Scientist: The surface to cover on YabP, a sporulation protein from Bacillota, is made of strand segments and the loops beside them. It offers greasy side chains, exposed backbone and a few acidic groups.
Target, YabP: MVEGGDQKLVLTNRKKLEATGVLQILSYDAEEINLETGIGLLVLKGEGMVVTHLDLDQGEVVVQGLLNEIVYSEDRGKKIKAKGKNILERLLK
Starting binder, a 66-residue minibinder: SEKERFARRIERQIEFFKNILKKLEKKEKEDKDMSEEERERLEKEMAGTRKIIGELEQQLQKALNQ

Co-folded model of the target and the binder:
Amino acid sequence: MVEGGDQKLVLTNRKKLEATGVLQILSYDAEEINLETGIGLLVLKGEGMVVTHLDLDQGEVVVQGLLNEIVYSEDRGKKIKAKGKNILERLLK
Amino acid sequence: SEKERFARRIERQIEFFKNILKKLEKKEKEDKDMSEEERERLEKEMAGTRKIIGELEQQLQKALNQ
């Protein structure tokens, strides 16, 4: 049983983000990374960001770079349950 | 099956990162005015992208061999 699992973010010195509960990476460049997670769309904004580790079996992502914003998209989080997990696909086409 | 769907998710992520790598390699080849700082950043991005592709390929092989 994994009820979304442990959805954790660990930010070290604003230079390293370790995230769990990640299902896939939806978009990725040095200034913006969008991650699908079990609890919603996770948007990372920053400078010089690179993904340095990705394990889809364990749902783990490590990002290194300067993190400026870390935001879960709450306006769509409560609808994910009701409409399934495809809200990001509708936005991304 | 669940195994097949997971493997296809890994394959799509591999394709996603390979497309990113192709764009970075094209920029490296075509941008002749790139500064030393820009080149260093580009090389870091490419190296990181290749590392991720390698990690995903190992995960795909593991999923297919189970």
């Amino acid at each position: 049983m994994v009820e979304g699992g442990d959805q954790k973010l660990v930010l070290t010195n604003r230079k390293k983000l370790e995230a769990t509960g990640v299902l896939q990476i939806l978009s990725y460049d040095a200034e913006e990374i969008n991650l699908e997670t079990g609890i919603g769309l996770l948007v990372l904004k920053g400078e010089g960001m690179v993904v340095t580790h990705l394990d889809l079996d364990q749902g783990e992502v490590v990002v290194q770079g300067l993190l400026n914003e870390i935001v879960y998209s709450e306006d769509r989080g409560k609808k994910i349950k009701a409409k399934g997990k495809n809200i990001l696909e509708r936005l991304l086409k | 099956s669940e195994k097949e769907r997971f493997a296809r998710r890994i394959e799509r992520q591999i394709e996603f990162f390979k497309n990113i790598l192709k764009k970075l390699e094209k920029k490296e080849k075509e941008d002749k005015d790139m500064s030393e700082e820009e080149r260093e950043r580009l090389e870091k991005e490419m190296a990181g992208t290749r590392k991720i592709i390698g990690e995903l390929e190992q995960q795909l092989q593991k999923a297919l061999n189970q």
What holds the two together at the outset?

Colleague: Two binder helices. On the target, the strand residues are Leu23, Ile25 to Asp29 and Val50 to Asp55, with Val22, Ala30, Met49, Leu56 and Asp57 in loops. Binder helix 1 brings Phe6, Ile10, Gln13, Phe16, Phe17 and Ile20; helix 2 brings Lys51, Ile52, Glu55, Leu56 and Gln59. All structures here are predicted, and every change in binding is judged from a model's confidence in the interface, not from a laboratory measurement.

Scientist: Start on helix 1, with Q13M + F16I. What happens?

Colleague: The modelled interface deteriorates sharply, so the parent sequence stands. Gln13 touches target Gln24, Ile25 and Leu56 and hydrogen-bonds to the backbone of Ile25; Met13 keeps the touch but loses the bond. Phe16 covers Ile25 to Tyr28, while Ile16 only grazes Ile25 and Leu26. The smaller side chain probably leaves much of that patch uncovered, though the two substitutions can't be separated.

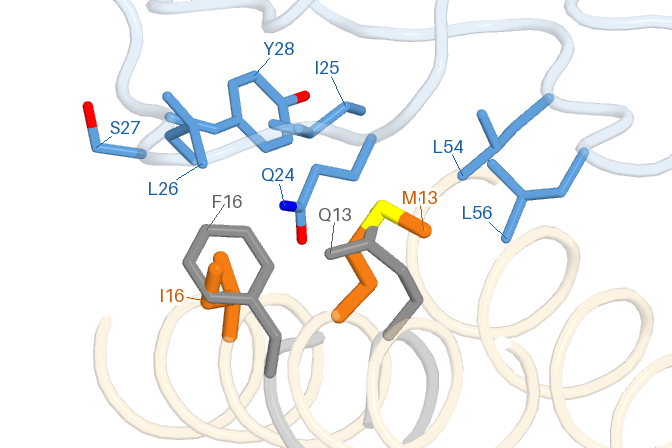
Close-up of Q13M + F16I, with the old side chains in gray, the new ones in orange and target residues Gln24 to Tyr28, Leu54 and Leu56 in blue. Dashes in these pictures mark polar contacts in a single prediction; some don't hold up in repeat predictions, and the text doesn't count them.

Scientist: And I10W + F16Q?

Colleague: Computed binding goes down a long way, and the parent sequence is kept. Trp10 holds Leu56 and adds Asp57, but binder Phe6 loses its contacts with both. Gln16 reaches the same four residues as Phe16 did, only weakly. A polar side chain is likely a poor match for that mostly greasy patch.

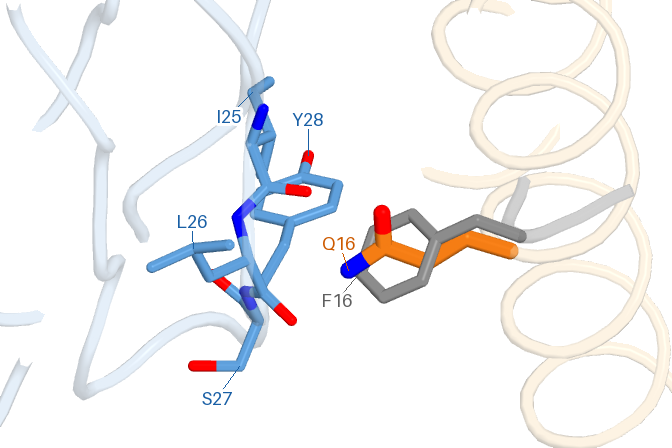
Close-up of F16Q beside target residues Ile25, Leu26, Ser27 and Tyr28.

Scientist: Now one substitution per helix: R9F + E55R.

Colleague: A steep drop in the modelled interface; nothing carries forward. Arg9 is only lightly placed near Leu23 and Leu56. Glu55, on helix 2, does more: it hydrogen-bonds to the His53 side chain and to the backbone of Leu54. The mutant has no pose reliable enough to show what replaces these contacts. Reversing the charge at 55 plausibly hurts, but that is inference.

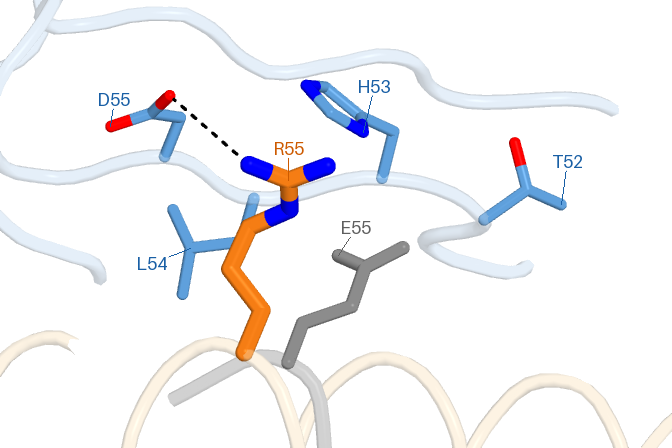
Close-up of E55R beside target residues Thr52, His53, Leu54 and Asp55.

Scientist: What about E55W + L56A, neighbours on helix 2?

Colleague: Computed binding falls heavily, and the parent sequence remains. Trp55 can't make the acid's charged interactions, and Ala56 is much smaller than Leu56, which rests against target Leu54 and Leu56. Either loss could matter. The model is too unsure of this complex to say which does.

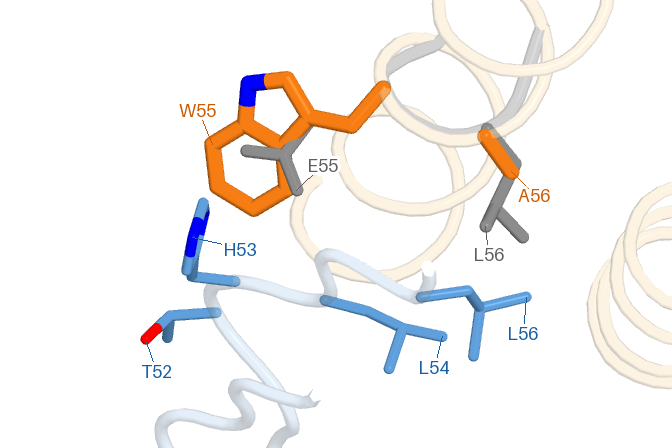
Close-up of E55W + L56A, laid onto the earlier design's pose, with target residues Thr52, His53, Leu54 and Leu56.

Scientist: Next, Q13N + E45M.

Colleague: The modelled interface improves, and this mutant becomes the parent sequence. Asn13 is shorter than Gln13 and keeps only Leu56, giving up Gln24, Ile25 and the backbone bond. At the start of helix 2, Glu45 merely brushes Ala30 and Val50, whereas Met45 settles against Tyr28, Asp29 and Val50. The new greasy contact may explain the gain, but the pair was tested together.

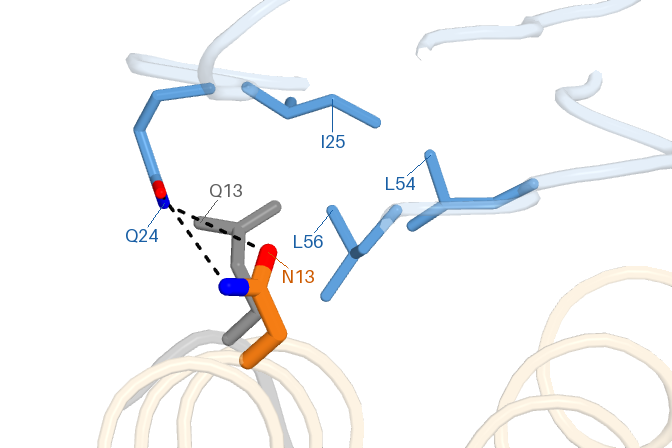
Close-up of Q13N beside target residues Gln24, Ile25, Leu54 and Leu56.

Scientist: From that new parent, R9A + K51I?

Colleague: Much worse by prediction, so both are dropped. In this parent Arg9 hydrogen-bonds to the backbone of Leu23, and Lys51 on helix 2 does the same to Thr52. Ala9 and Ile51 can form neither bond through their side chains, and each is left with only a faint touch, on Leu56 and Thr52 respectively. Losing two polar anchors at once is a likely cause.

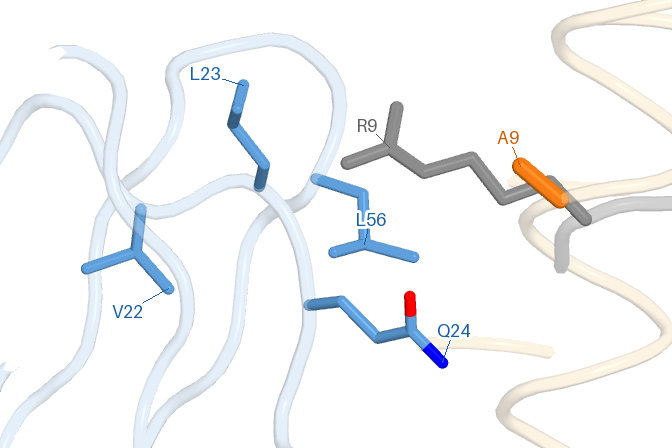
Close-up of R9A beside target residues Val22, Leu23, Gln24 and Leu56.

Scientist: Does I20V + E55F do anything?

Colleague: It makes the modelled interface deteriorate badly; the parent sequence holds. Ile20, late in helix 1, sits against Tyr28, and valine is a slightly smaller version of it. Phe55 is the bigger change in chemistry, since it can't replace the acid's bonds to His53 and the Leu54 backbone. With no dependable pose, blame can't be divided.

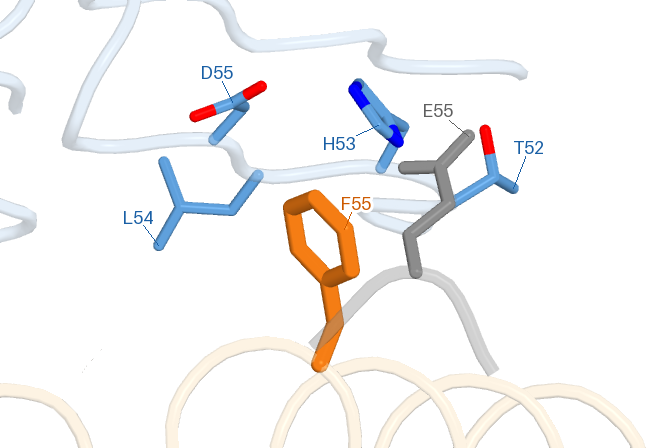
Close-up of E55F beside target residues Thr52, His53, Leu54 and Asp55.

Scientist: Then N13Q + Q59K, which puts glutamine back at 13.

Colleague: Computed binding goes down, though less drastically, and Asn13 stays. Gln13 recovers Gln24, Ile25 and its backbone bond. Near the end of helix 2, Gln59 hydrogen-bonds to the backbones of Leu54 and Leu56; Lys59 trades that for salt bridges with Asp55 and Asp57. Meanwhile Ile10 loses Leu56 and Glu55 loses His53. The added charge pairs apparently don't pay for what goes missing.

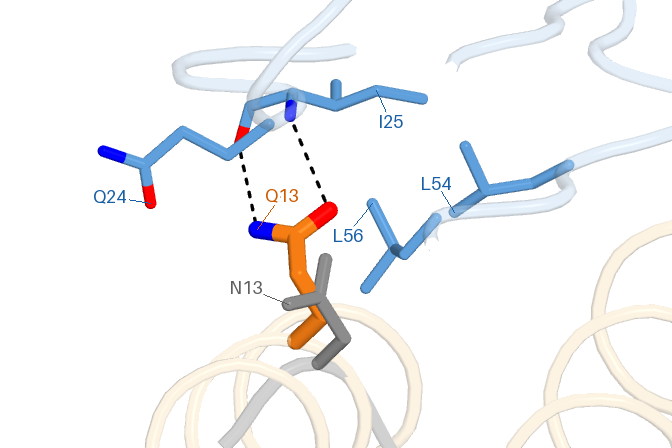
Close-up of N13Q beside target residues Gln24, Ile25, Leu54 and Leu56.

Scientist: How about larger aromatics, I52F + L56Y?

Colleague: The modelled interface collapses, leaving the parent sequence in place. Ile52 lies along Val51 to Leu54, and Leu56 touches target Leu54 and Leu56. Both replacements are bulkier, so crowding is a reasonable guess, but the prediction offers no trustworthy contacts to confirm it.

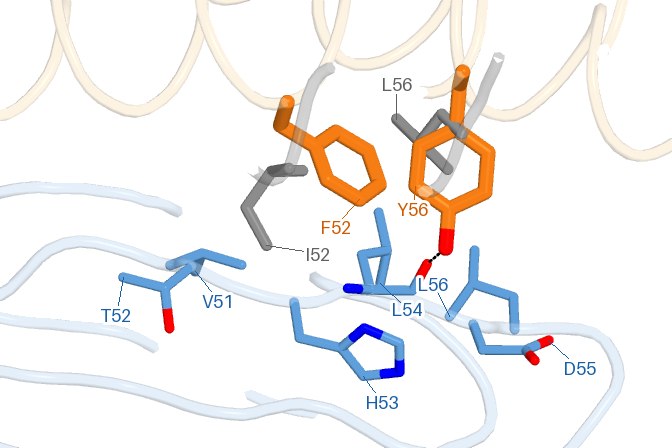
Close-up of I52F + L56Y beside target residues Val51 to Leu56.

Scientist: And I20F + K51R?

Colleague: Another large fall in computed binding, and no change of parent. Phe20 still meets Tyr28, as Ile20 did. Arg51 keeps the positive charge but has no steady contact, so the bond to the Thr52 backbone is gone. Asn13 gains Gln24 and a bond to the backbone of Ile25, while Glu55 loses some of its contact with His53. The missing anchor at 51 may weigh most.

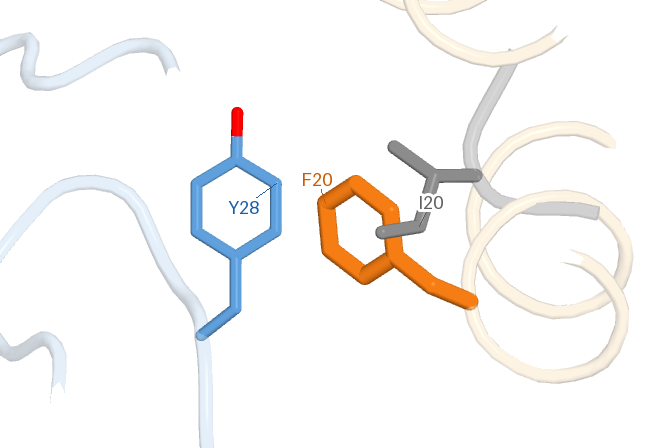
Close-up of I20F beside target residue Tyr28.

Scientist: Try F17M + I52K, one from each helix.

Colleague: Prediction puts it far below the parent sequence, which survives. Phe17 covers Ile25, Tyr28 and Leu54; Ile52 covers Val51 to Leu54. Lys52 puts a charge where a greasy side chain was, a probable penalty. Met17 is at least still greasy, but the uncertain pose hides its share.

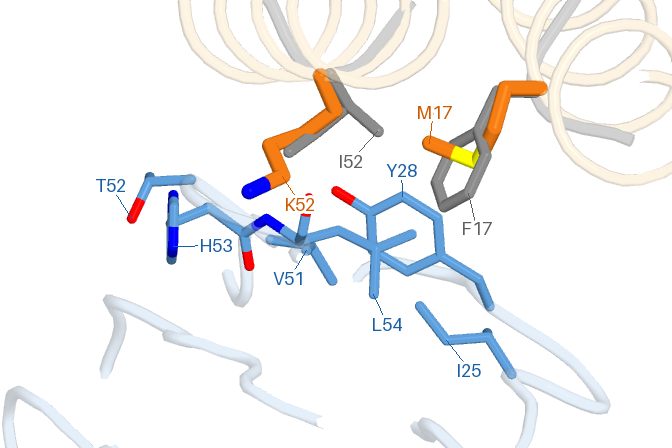
Close-up of F17M + I52K, laid onto the earlier design's pose, with target residues Ile25, Tyr28 and Val51 to Leu54.

Scientist: F6N + Q59Y?

Colleague: The modelled interface again deteriorates severely, and neither substitution is kept. Phe6, near the start of helix 1, leans on Leu56 and Asp57, and a small polar asparagine probably can't cover them as well. Gln59 has its two backbone bonds and a contact with Asp55. What Tyr59 does instead can't be read with confidence.

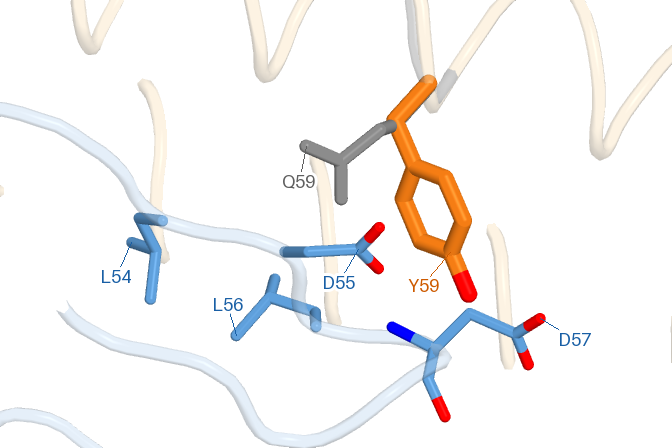
Close-up of Q59Y, laid onto the earlier design's pose, with target residues Leu54, Asp55, Leu56 and Asp57.

Scientist: Now a conservative pair, K29R + I52V.

Colleague: Computed binding goes up, and this mutant is the new parent sequence. Residue 29 has no steady target contact before or after. Val52 keeps all four of Ile52's neighbours, Val51 to Leu54, with a smaller side chain, and Phe17 now reaches Val51 too. That extra contact may help, but the contacts don't settle which substitution earns the gain.

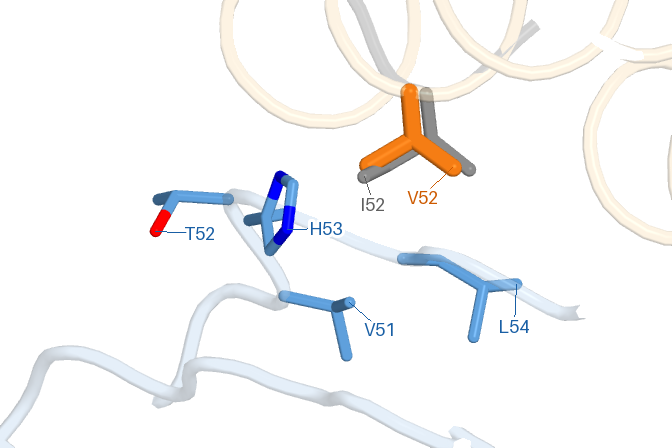
Close-up of I52V beside target residues Val51, Thr52, His53 and Leu54.

Scientist: On that background, F6L + T49S?

Colleague: The mutant ranks worse, so Phe6 and Thr49 remain. Leu6 still meets Leu56 and Asp57, and Ser49 grazes Tyr28 and Val51 just as Thr49 does. The listed contacts don't explain the drop. Both new side chains are smaller, which might loosen the fit.

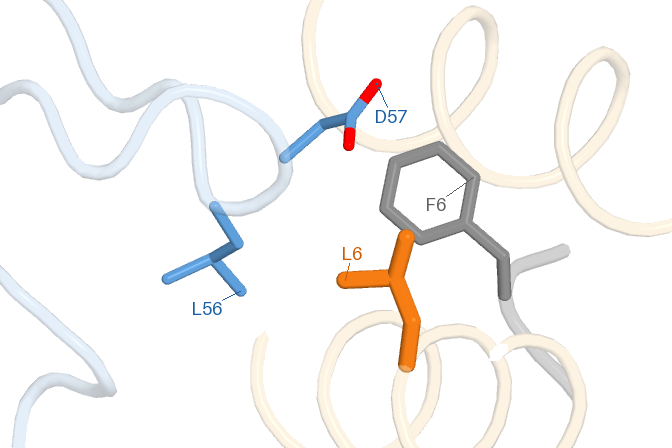
Close-up of F6L beside target residues Leu56 and Asp57.

Scientist: K44M + L56N?

Colleague: A large loss in the modelled interface, and the parent sequence stays. Residue 44 only skims Val50 either way. Asn56 swaps Leu56's greasy contacts for a hydrogen bond to the backbone of Leu54. Around it, Ile10 loses Leu56, and Glu55 loses His53 contact and its own Leu54 bond, while Asn13 gains Leu54. A polar group seems a poor substitute for leucine here.

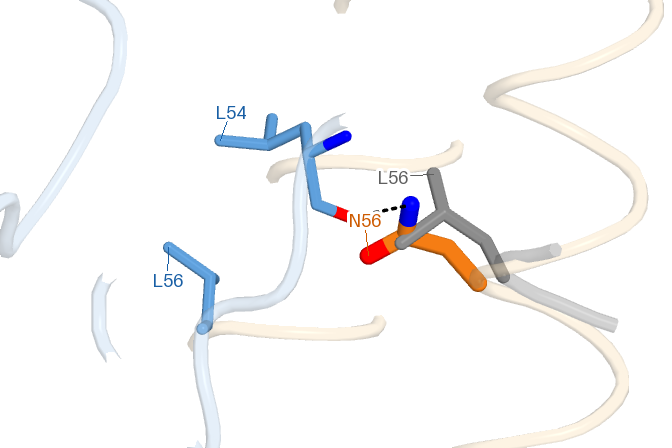
Close-up of L56N beside target residues Leu54 and Leu56.

Scientist: V52Q + E55H?

Colleague: Computed binding drops steeply; both are rejected. Gln52 is polar where Val52 lies against Val51 to Leu54, and His55 lacks the acid that pairs with His53. Both changes look unfavourable in principle, though no firm pose shows the result.

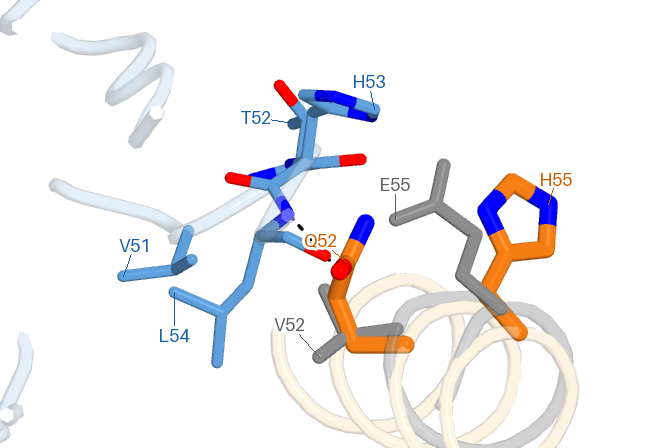
Close-up of V52Q + E55H beside target residues Val51, Thr52, His53 and Leu54.

Scientist: Back to helix 1 with R9W + N13T.

Colleague: Hardly any change is predicted, so the parent sequence isn't replaced. Arg9 bonds to the backbone of Leu23 and touches Leu56; Trp9 rests on Gln24 instead. Thr13 keeps Asn13's contact with Leu56. The new contact may roughly offset the lost ones.

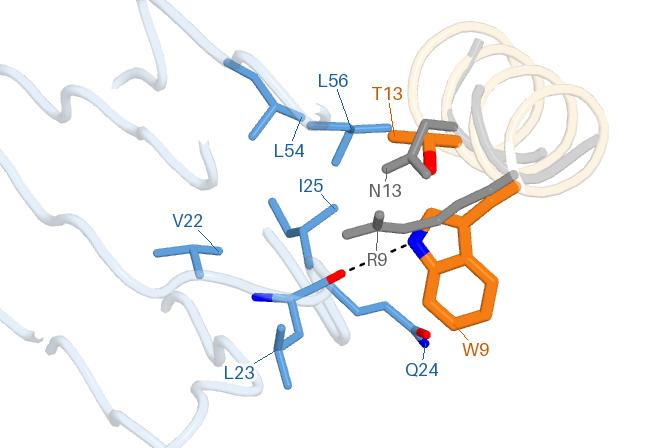
Close-up of R9W + N13T beside target residues Val22 to Ile25, Leu54 and Leu56.

Scientist: V52I + E55Q?

Colleague: The modelled interface deteriorates, though not as far as with the other changes at 55. Ile52 holds the same four residues as Val52. Gln55 bonds to the backbones of Thr52 and Leu54 but loses His53, perhaps because it has no charge. Elsewhere, Phe17 loses Val51, Met45 loses Val50 and Lys51 loses its Thr52 bond. The parent sequence continues.

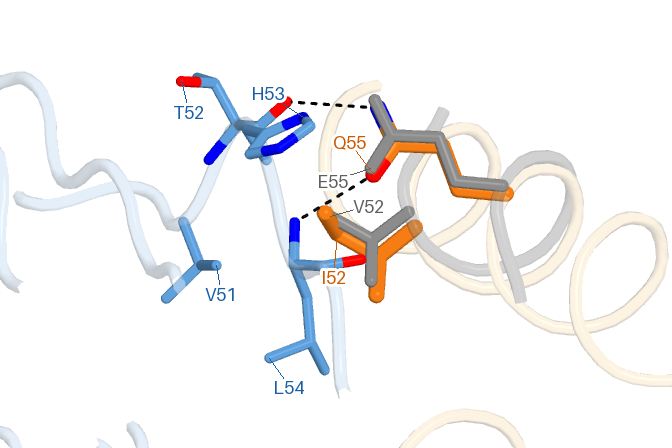
Close-up of V52I + E55Q beside target residues Val51, Thr52, His53 and Leu54.

Scientist: And M45Y + Q59R?

Colleague: Computed binding goes down sharply, and the parent sequence is retained. Tyr45 leaves Tyr28 and Asp29 for Ala30, Gly48 and Leu91, keeping Val50. Arg59 gains a salt bridge with Asp57 but gives up Gln59's backbone bonds and Asp55. The bulkier, more polar tyrosine may shift the fit, but either substitution could be responsible.

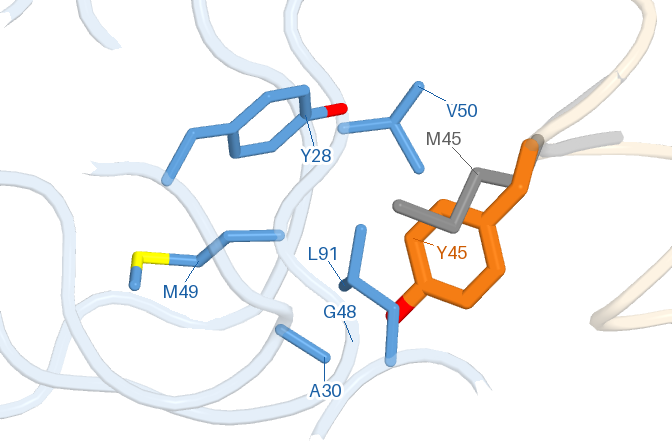
Close-up of M45Y, with the old binder laid onto the new pose, beside target residues Tyr28, Ala30, Gly48, Met49, Val50 and Leu91.

Scientist: So which sequence ends up best?

Colleague: The parent from K29R + I52V, which also carries Q13N + E45M. Its modelled interface is confident and better than the starting design's.
Best design: SEKERFARRIERNIEFFKNILKKLEKKEREDKDMSEEERERLEKMMAGTRKVIGELEQQLQKALNQ

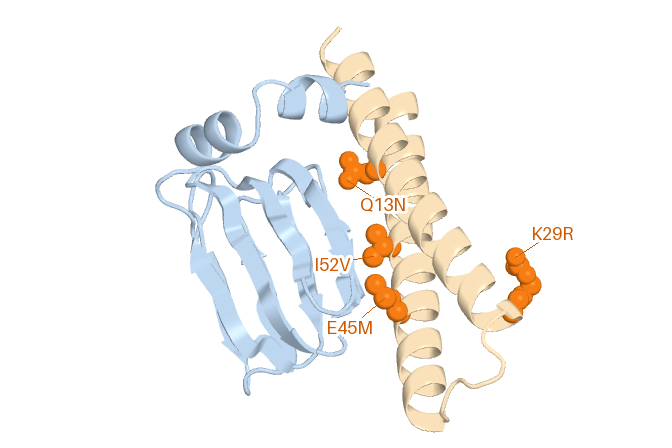
The whole final complex, with the target in pale blue, the binder in pale orange and the side chains that differ from the start as orange spheres.

Scientist: What does this target want from a binder, then?

Colleague: The predictions favor a greasy core with polar anchors around it. On helix 1, keep phenylalanine at 6, 16 and 17 and isoleucine at 10 and 20; every replacement tried there ranks lower, always alongside a second substitution. On helix 2, keep leucine at 56 and a compact branched side chain at 52, where valine sits in the best design and aromatic, charged or polar versions come with large losses. Methionine at 45 looks useful against Tyr28 and Val50.

For the anchors, the predictions favor glutamate at 55 for His53 and the Leu54 backbone, lysine at 51 for the Thr52 backbone, and glutamine at 59 for the backbones of Leu54 and Leu56. Charge at 59 finds the target's acids, yet those mutants still rank lower. Positions 9 and 13 are more forgiving: tryptophan and threonine there together change little, and asparagine at 13 is in the best design. Avoid trading greasy contacts for polar ones at the core, or anchors for bulk. Because the substitutions came in pairs, each single-position lesson remains tentative.